Interviewer: The site on this phosphoserine phosphatase, from the Terrabacteria group, mixes exposed leucines with a histidine, arginines and bare backbone. How does a small helical binder cover the greasy parts while satisfying the polar ones?

The target sequence: MRAVLFDLDETLILDEPVTREALAAAAALAGSRADPERLAARAWAEARRRWAEGPYAAYCRRIGHSAAEGLWARYDRGDHPAIQGLRQWAPDYRVAVWREALAEQGVRDDALAEAMAERFAAARRRYLRYPEVDPLLAALRERGYLLGIVTNGVPDLQREKLAVSGLEREVDAVVISGEVDCGKPDPGIFRHICRSLGVAPHEAVMVGDNPGRDVAGGRAAGLLTVWVQRGGRERDERHPADLACTDLSALLPWLEALG

The starting 79-residue minibinder: MDRYLREVEEIYRSIGFKELDEAIDRIAERMVREGMSEEEAKRDARDFKKIYFKRLLAEALLAGDEERARRIREVLRRL

Modelled complex:
Amino acid sequence: MRAVLFDLDETLILDEPVTREALAAAAALAGSRADPERLAARAWAEARRRWAEGPYAAYCRRIGHSAAEGLWARYDRGDHPAIQGLRQWAPDYRVAVWREALAEQGVRDDALAEAMAERFAAARRRYLRYPEVDPLLAALRERGYLLGIVTNGVPDLQREKLAVSGLEREVDAVVISGEVDCGKPDPGIFRHICRSLGVAPHEAVMVGDNPGRDVAGGRAAGLLTVWVQRGGRERDERHPADLACTDLSALLPWLEALG
Amino acid sequence: MDRYLREVEEIYRSIGFKELDEAIDRIAERMVREGMSEEEAKRDARDFKKIYFKRLLAEALLAGDEERARRIREVLRRL
């Protein structure tokens, strides 16, 4: 094997735990005026509903840009008309989810809803690596593996995650679905990064937490696949990986055994 | 091409190494009859063989089957 390709969110960096904490932090601004757990749950339900019904839902599905990401992305990069539209649409969407959550508990306060949306966005801008990532990347580079990141999302947000986590400087190539208008599990995004690294698909391994996007997509592109179990997600027998692990430290011994 | 790969995907665990090698060669021969150059078809066939034999190697390693893993590595060296 010559190359190792990684998913970003929930594979190299924490995602779901940081979103959950940011929802709780925003909900706490209501103080005694509302139940914070109900606020967070309702705001999240509203986010998913409004995103699915929103004017850019088809574009967001194609590139894998999520409802949660819409709550804090700035949309400062990218020329695609949908990204320009999201920049104008998303501020109202962010406030609306908190306004509706507050209204469910009889609270009508637009200034508070705006503060909650801002609090979520500020709290969510943390991009922390999993504990095993630093020693793993160092060990893989020492052994001469080419390293890549294959991530779904909009250009500005995914570039922010890469810059703040420092991962951009530790890999040889990055492919972002919103930059190439092609998202996982489409085989094209995996073939794109293989071409960028100068490797054949059979010389690369795709590593990710998402069975349908990372494992199924990587397999369809002719890569070997590694599934990492994060956050208690169950194994998906419809998309069997060539390795399943709970910690990425298992990756290097397995790669060396493959040759 | 994807239809033919799906057929191999369904059977590659259940057939012998010679049969897998020959199945991929038959796909390449069909591709030539359908208009692919002989050079491109041979390259694609070799790459598909590497994919599927590497998958069999990964399965043998997971099972702890060192003898099967050794046999698969021998096939891969010849590709």

Designer: Mostly with its third helix, which lies across the target's H202, L224 and L258, while its first helix reaches the target's R219. Every structure and binding outcome here is computed, and none is measured.

Interviewer: The first step is K50N/R73Y. The binder's K50 rests against the target's H202, and its R73 hydrogen-bonds to the backbone of the target's A257. Would one anticipate weaker binding than at the start?

Designer: Yes, weaker binding is predicted. The binder docks differently, with N50 against the target's G231 and Y73 against its Y130, P131, E132 and D247, hydrogen-bonding to E132 and R230. Losing the original contacts may unseat it. The start stands.

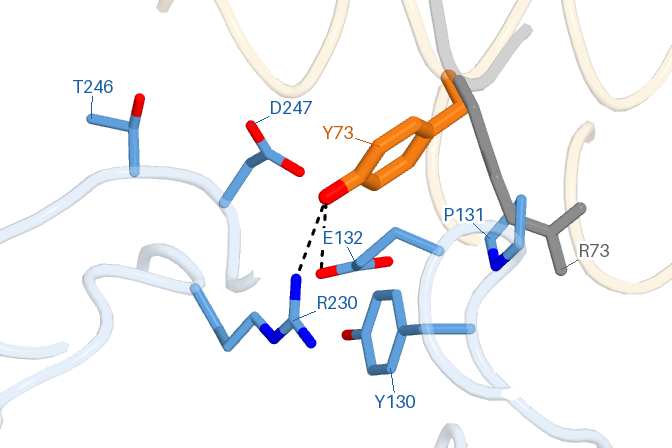
R73Y near the target's Y130, P131, E132 and R230, with the old binder overlaid, the old side chain gray, the new orange and target residues blue. Each close-up shows one of several predicted models, with close polar atoms joined by dashes; a bond that most other predictions lack is treated as absent in the text.

Interviewer: Next is D47H/R55Y, also in helix 3. D47 touches the target's H202, while R55 lies along the target's R219 and L224 and hydrogen-bonds to R219's backbone. Is this a stronger binder?

Designer: No, it is predicted to be far weaker, with no reliable docking. Arginine offers a flexible stalk with a hydrogen-bonding tip, which a rigid tyrosine may not replace, though D47H could also be responsible.

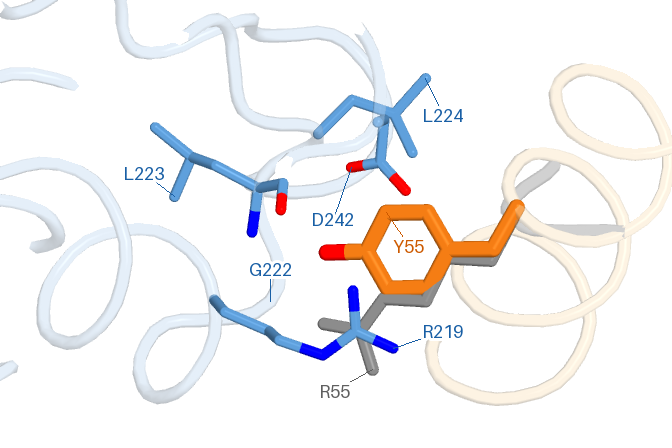
R55Y overlaid on the starting complex, near the target's R219, L224 and D242.

Interviewer: R13Y/R55Y repeats that tyrosine and replaces R13, in helix 1, whose positive charge sits near the target's R219. How would you describe the impact?

Designer: Strongly negative, the predictions say, again without a settled binding position. Any relief from charge repulsion is not enough, and suspicion falls on the shared R55Y.

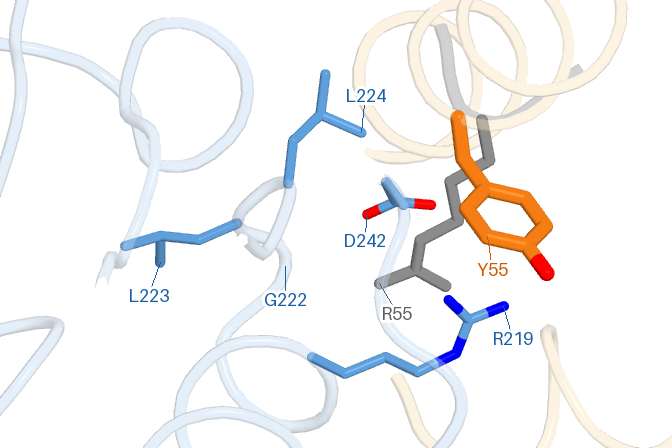
R55Y overlaid on the starting complex, beside the target's R219, G222 and L223.

Interviewer: In K54L/R73M, the binder's K54 lies against the target's M1 and L224 and hydrogen-bonds to both the side chain and backbone of H202. R73 bonds to A257's backbone. Should we expect weaker binding?

Designer: Yes, much weaker, and the model cannot place the binder convincingly. Neither replacement can donate those hydrogen bonds, which may explain it.

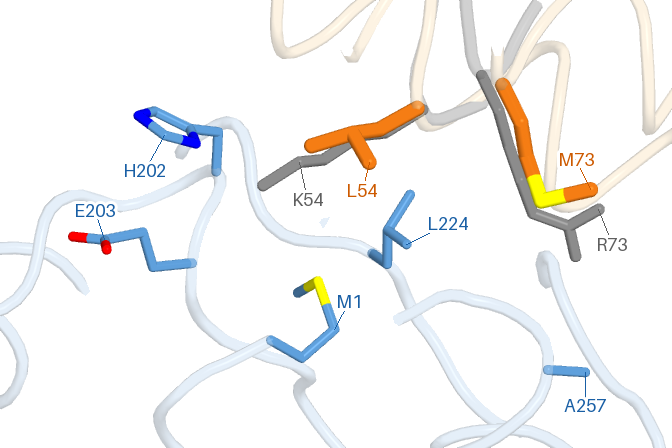
K54L and R73M overlaid on the starting complex, with the target's M1, H202, L224 and A257.

Interviewer: R13W/R55A replaces the two binder arginines beside the target's R219. Does it bind more strongly?

Designer: No, far more weakly in the prediction, with no dependable docking. A small residue at 55 fares as badly as a ring, suggesting that arginine's reach and polar tip matter, although R55 never changes alone.

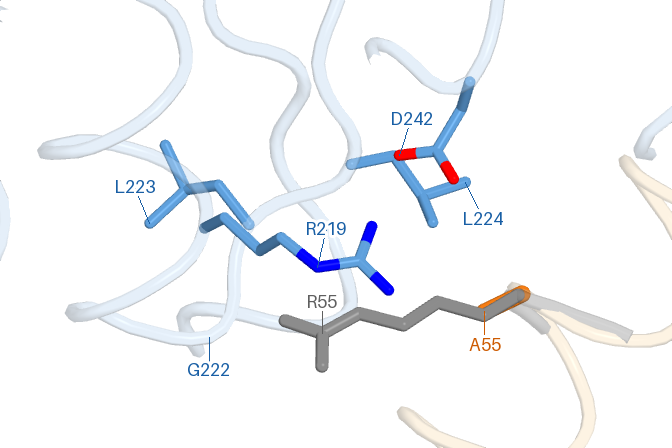
R55A overlaid on the starting complex, near the target's R219 and L224.

Interviewer: What is the impact of L57F/R73I? The binder's L57 meets the target's L258, next to where R73 bonds to A257.

Designer: Very negative, most likely, with the placement uncertain. Phenylalanine may crowd L258, and isoleucine cannot hydrogen-bond to the backbone. The two effects cannot be separated. The start is still the best design so far.

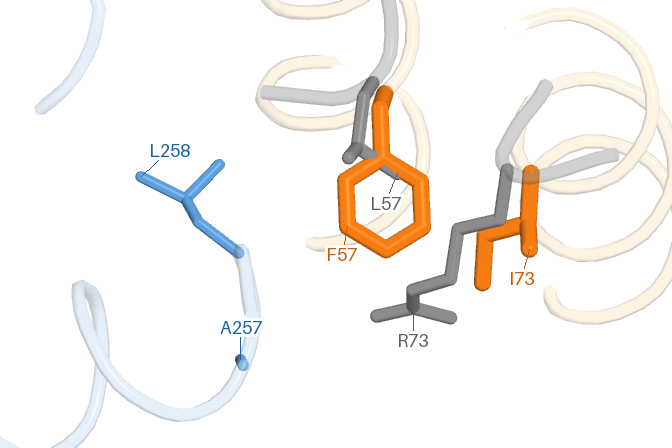
L57F and R73I beside the target's A257 and L258.

Interviewer: Then comes E10A/K50L. E10, in helix 1, has no lasting target contact, and K50 leans on the target's H202. Would one anticipate a loss?

Designer: No, one would anticipate better binding. L50 keeps the H202 contact, and A10 makes no steady contact. Leucine plausibly covers the histidine ring without bringing a charge to it, but alanine favors helices and may contribute too. Both edits carry forward.

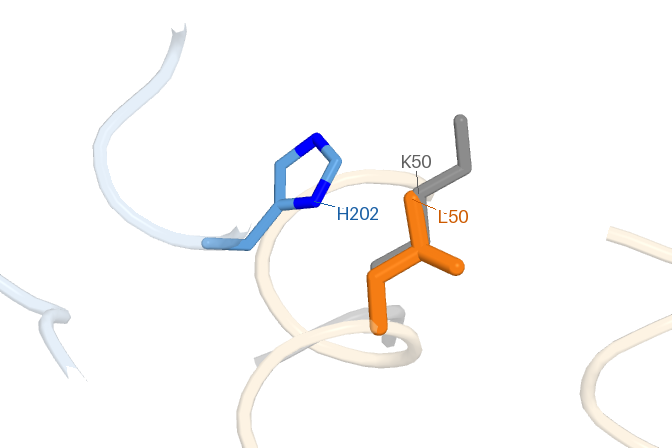
K50L next to the target's H202.

Interviewer: On that background, take Y12R/I51F. The binder's Y12 hydrogen-bonds to the target's R219, and I51 sits against H202 and G222. Is this stronger?

Designer: No, the predicted binding is about equivalent. R12 loses the contact, and F51 lies on the target's G222 and L223. The binder's R55 trades its R219 backbone bond for a salt bridge to the target's D242, while a bridge from the binder's D2 to the target's R191 disappears. Gains and losses may cancel, and neither edit stays.

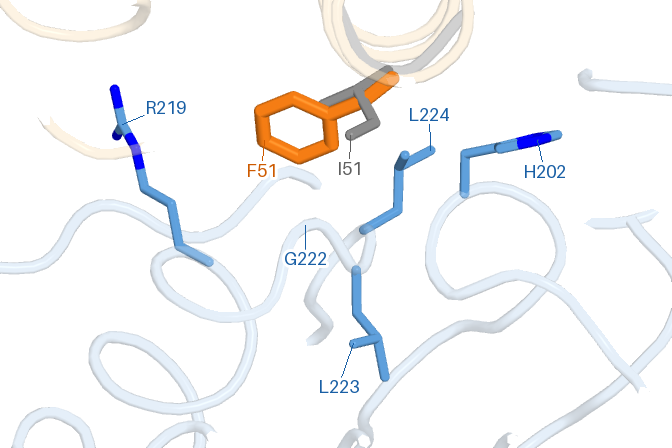
I51F among the target's H202, G222, L223 and L224.

Interviewer: With E9R/K54Y, the binder's E9 has been salt-bridging the target's R219, and K54 hydrogen-bonding to H202. How would you describe the effect?

Designer: Severely negative, by prediction, and no trustworthy complex emerges. R9 would put like charges together, and tyrosine probably cannot reproduce lysine's bonds to H202. Either could suffice.

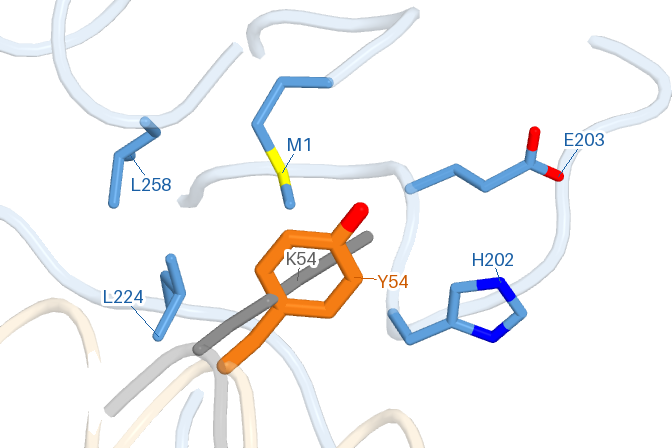
K54Y near the target's M1, H202 and L224.

Interviewer: R3E/D44I changes residues in helices 1 and 3, neither in steady contact with the target. Should we anticipate weaker binding than the best design so far?

Designer: No, stronger binding is anticipated. Neither new residue forms a steady contact, but the binder's K54 now presses against the target's H202, and its A58 against D242. The contacts don't reveal why; a subtle change in how the helices sit is possible. Both edits are kept.

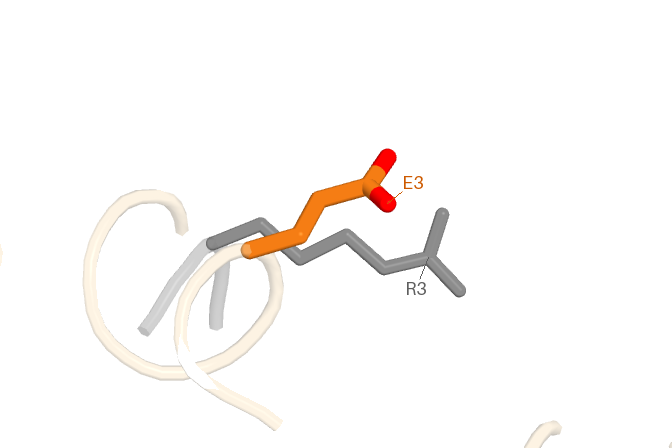
R3E, with no target residue close enough to be shown.

Interviewer: Now D2N/L61M. The binder's D2 salt-bridges the target's R191, and L61, in helix 3, covers A257 and L258. Is the variant stronger?

Designer: No, it is modelled as weaker. N2 makes only a hydrogen bond to R191, while M61 keeps both neighbors. The lost charge pair or methionine's greater flexibility may cost more than a new R55 bridge to the target's D242 returns.

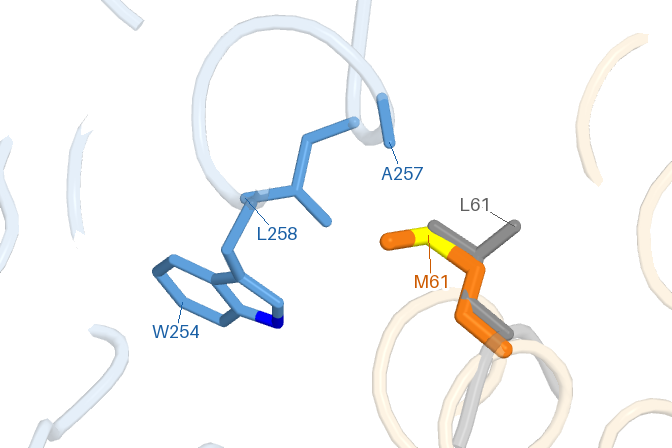
L61M beside the target's W254, A257 and L258.

Interviewer: How about the impact of D47M/L61Y? D47 by now only grazes the target's H202, while L61 covers A257 and L258.

Designer: Heavily negative, most likely. M47 still just grazes H202, but Y61 touches only A257, and K54 no longer presses on H202. The ring may fit this hydrophobic patch poorly and shift the helix.

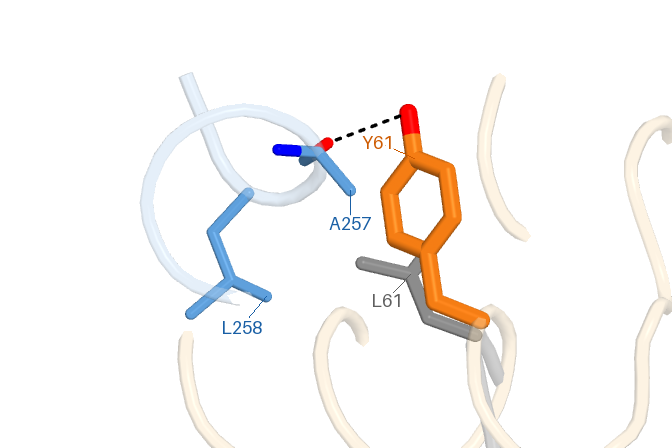
L61Y beside the target's A257 and L258.

Interviewer: In D2E/I51G, D2 pairs with the target's R191, and I51 fills the space by H202 and G222. Would you expect weaker binding?

Designer: Yes, that is the prediction. E2 keeps the salt bridge and adds contact with the target's P187, but G51 only brushes H202 and L224. Despite some new contacts elsewhere, K54 and A58 lose their packing on H202 and D242. Glycine is the likelier cause, as it leaves a gap and loosens helices.

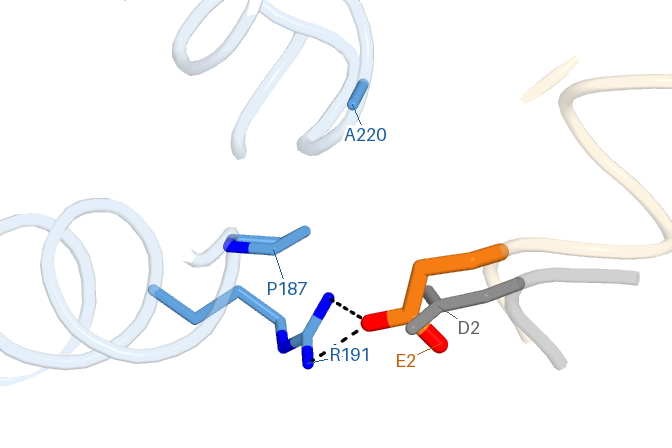
D2E near the target's P187, R191 and A220.

Interviewer: D47G/L50F changes two neighbors of the target's H202, with D47 skimming it and L50 resting on it. Is this stronger?

Designer: No, it is computed to be weaker. G47 and F50 keep similar contacts, and R55 gains the D242 bridge, but K54 loses its packing and both hydrogen bonds to H202. The larger ring may displace the lysine, or glycine may unsettle the helix.

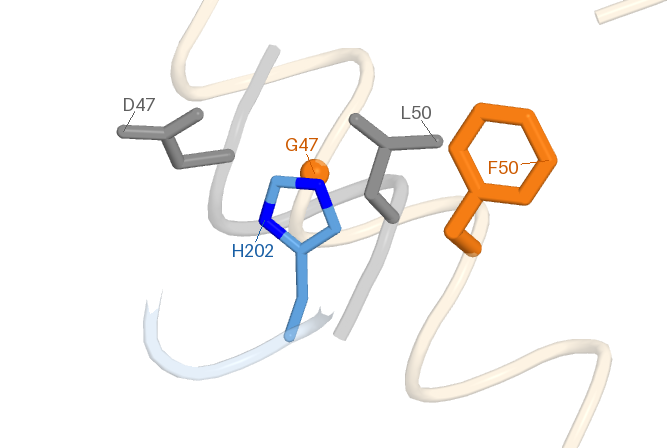
L50F and D47G around the target's H202.

Interviewer: And the impact of I51V/L61A? I51 lies against the target's H202 and G222, and L61 against A257 and L258.

Designer: Sharply negative in the predictions. V51 keeps both contacts, whereas A61 has no steady hold on the target. K54 and A58 again lose packing, although R55 bridges to D242. Alanine is probably too short to cover the leucine patch.

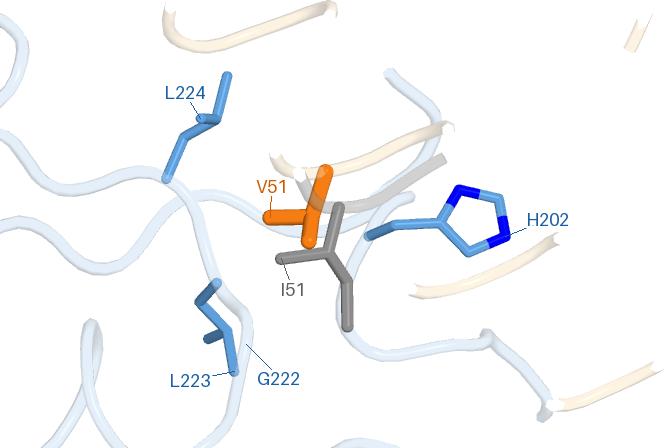
I51V near the target's H202, G222 and L224.

Interviewer: Which design comes out best overall?

Designer: The one carrying R3E/E10A/D44I/K50L. It is predicted to bind far better than the start, with a confidently modelled interface, though only L50 among its edits steadily touches the target.

Its sequence: MDEYLREVEAIYRSIGFKELDEAIDRIAERMVREGMSEEEAKRIARDFKLIYFKRLLAEALLAGDEERARRIREVLRRL

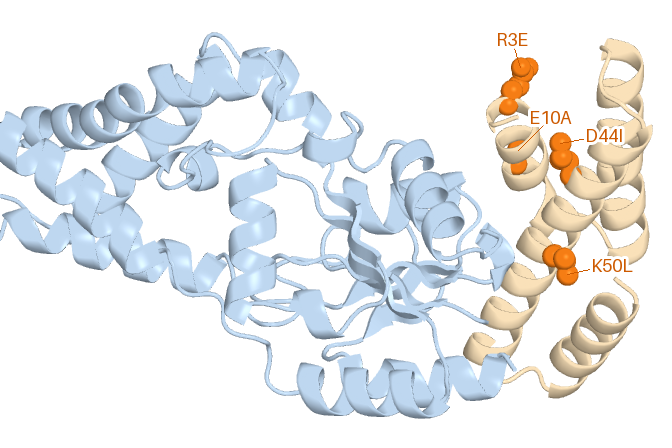
The final complex, with the target pale blue, the binder pale orange and side chains that differ from the start as orange spheres.

Interviewer: So what does this target want from a binder?

Designer: The predictions favor a third helix that combines moderate hydrophobic bulk with long hydrogen-bond donors. Around the target's H202, that means leucine at binder position 50, a substantial hydrophobic residue at 51 and lysine at 54. Leucines at 57 and 61 cover the target's L258, with R73 bonding to the neighboring A257 backbone. R55 lies along the target's R219 and L224 and bonds to nearby backbone. In helix 1, acids at 2 and 9 meet the target's R191 and R219.

The predictions argue against replacing K54, R55 or R73, against aromatic rings at 50, 57 or 61, against alanine at 61, and against glycine in helix 3. Since edits came in pairs, each of these preferences is an inference. Positions away from the interface also deserve attention, because changing them alone can improve predicted binding.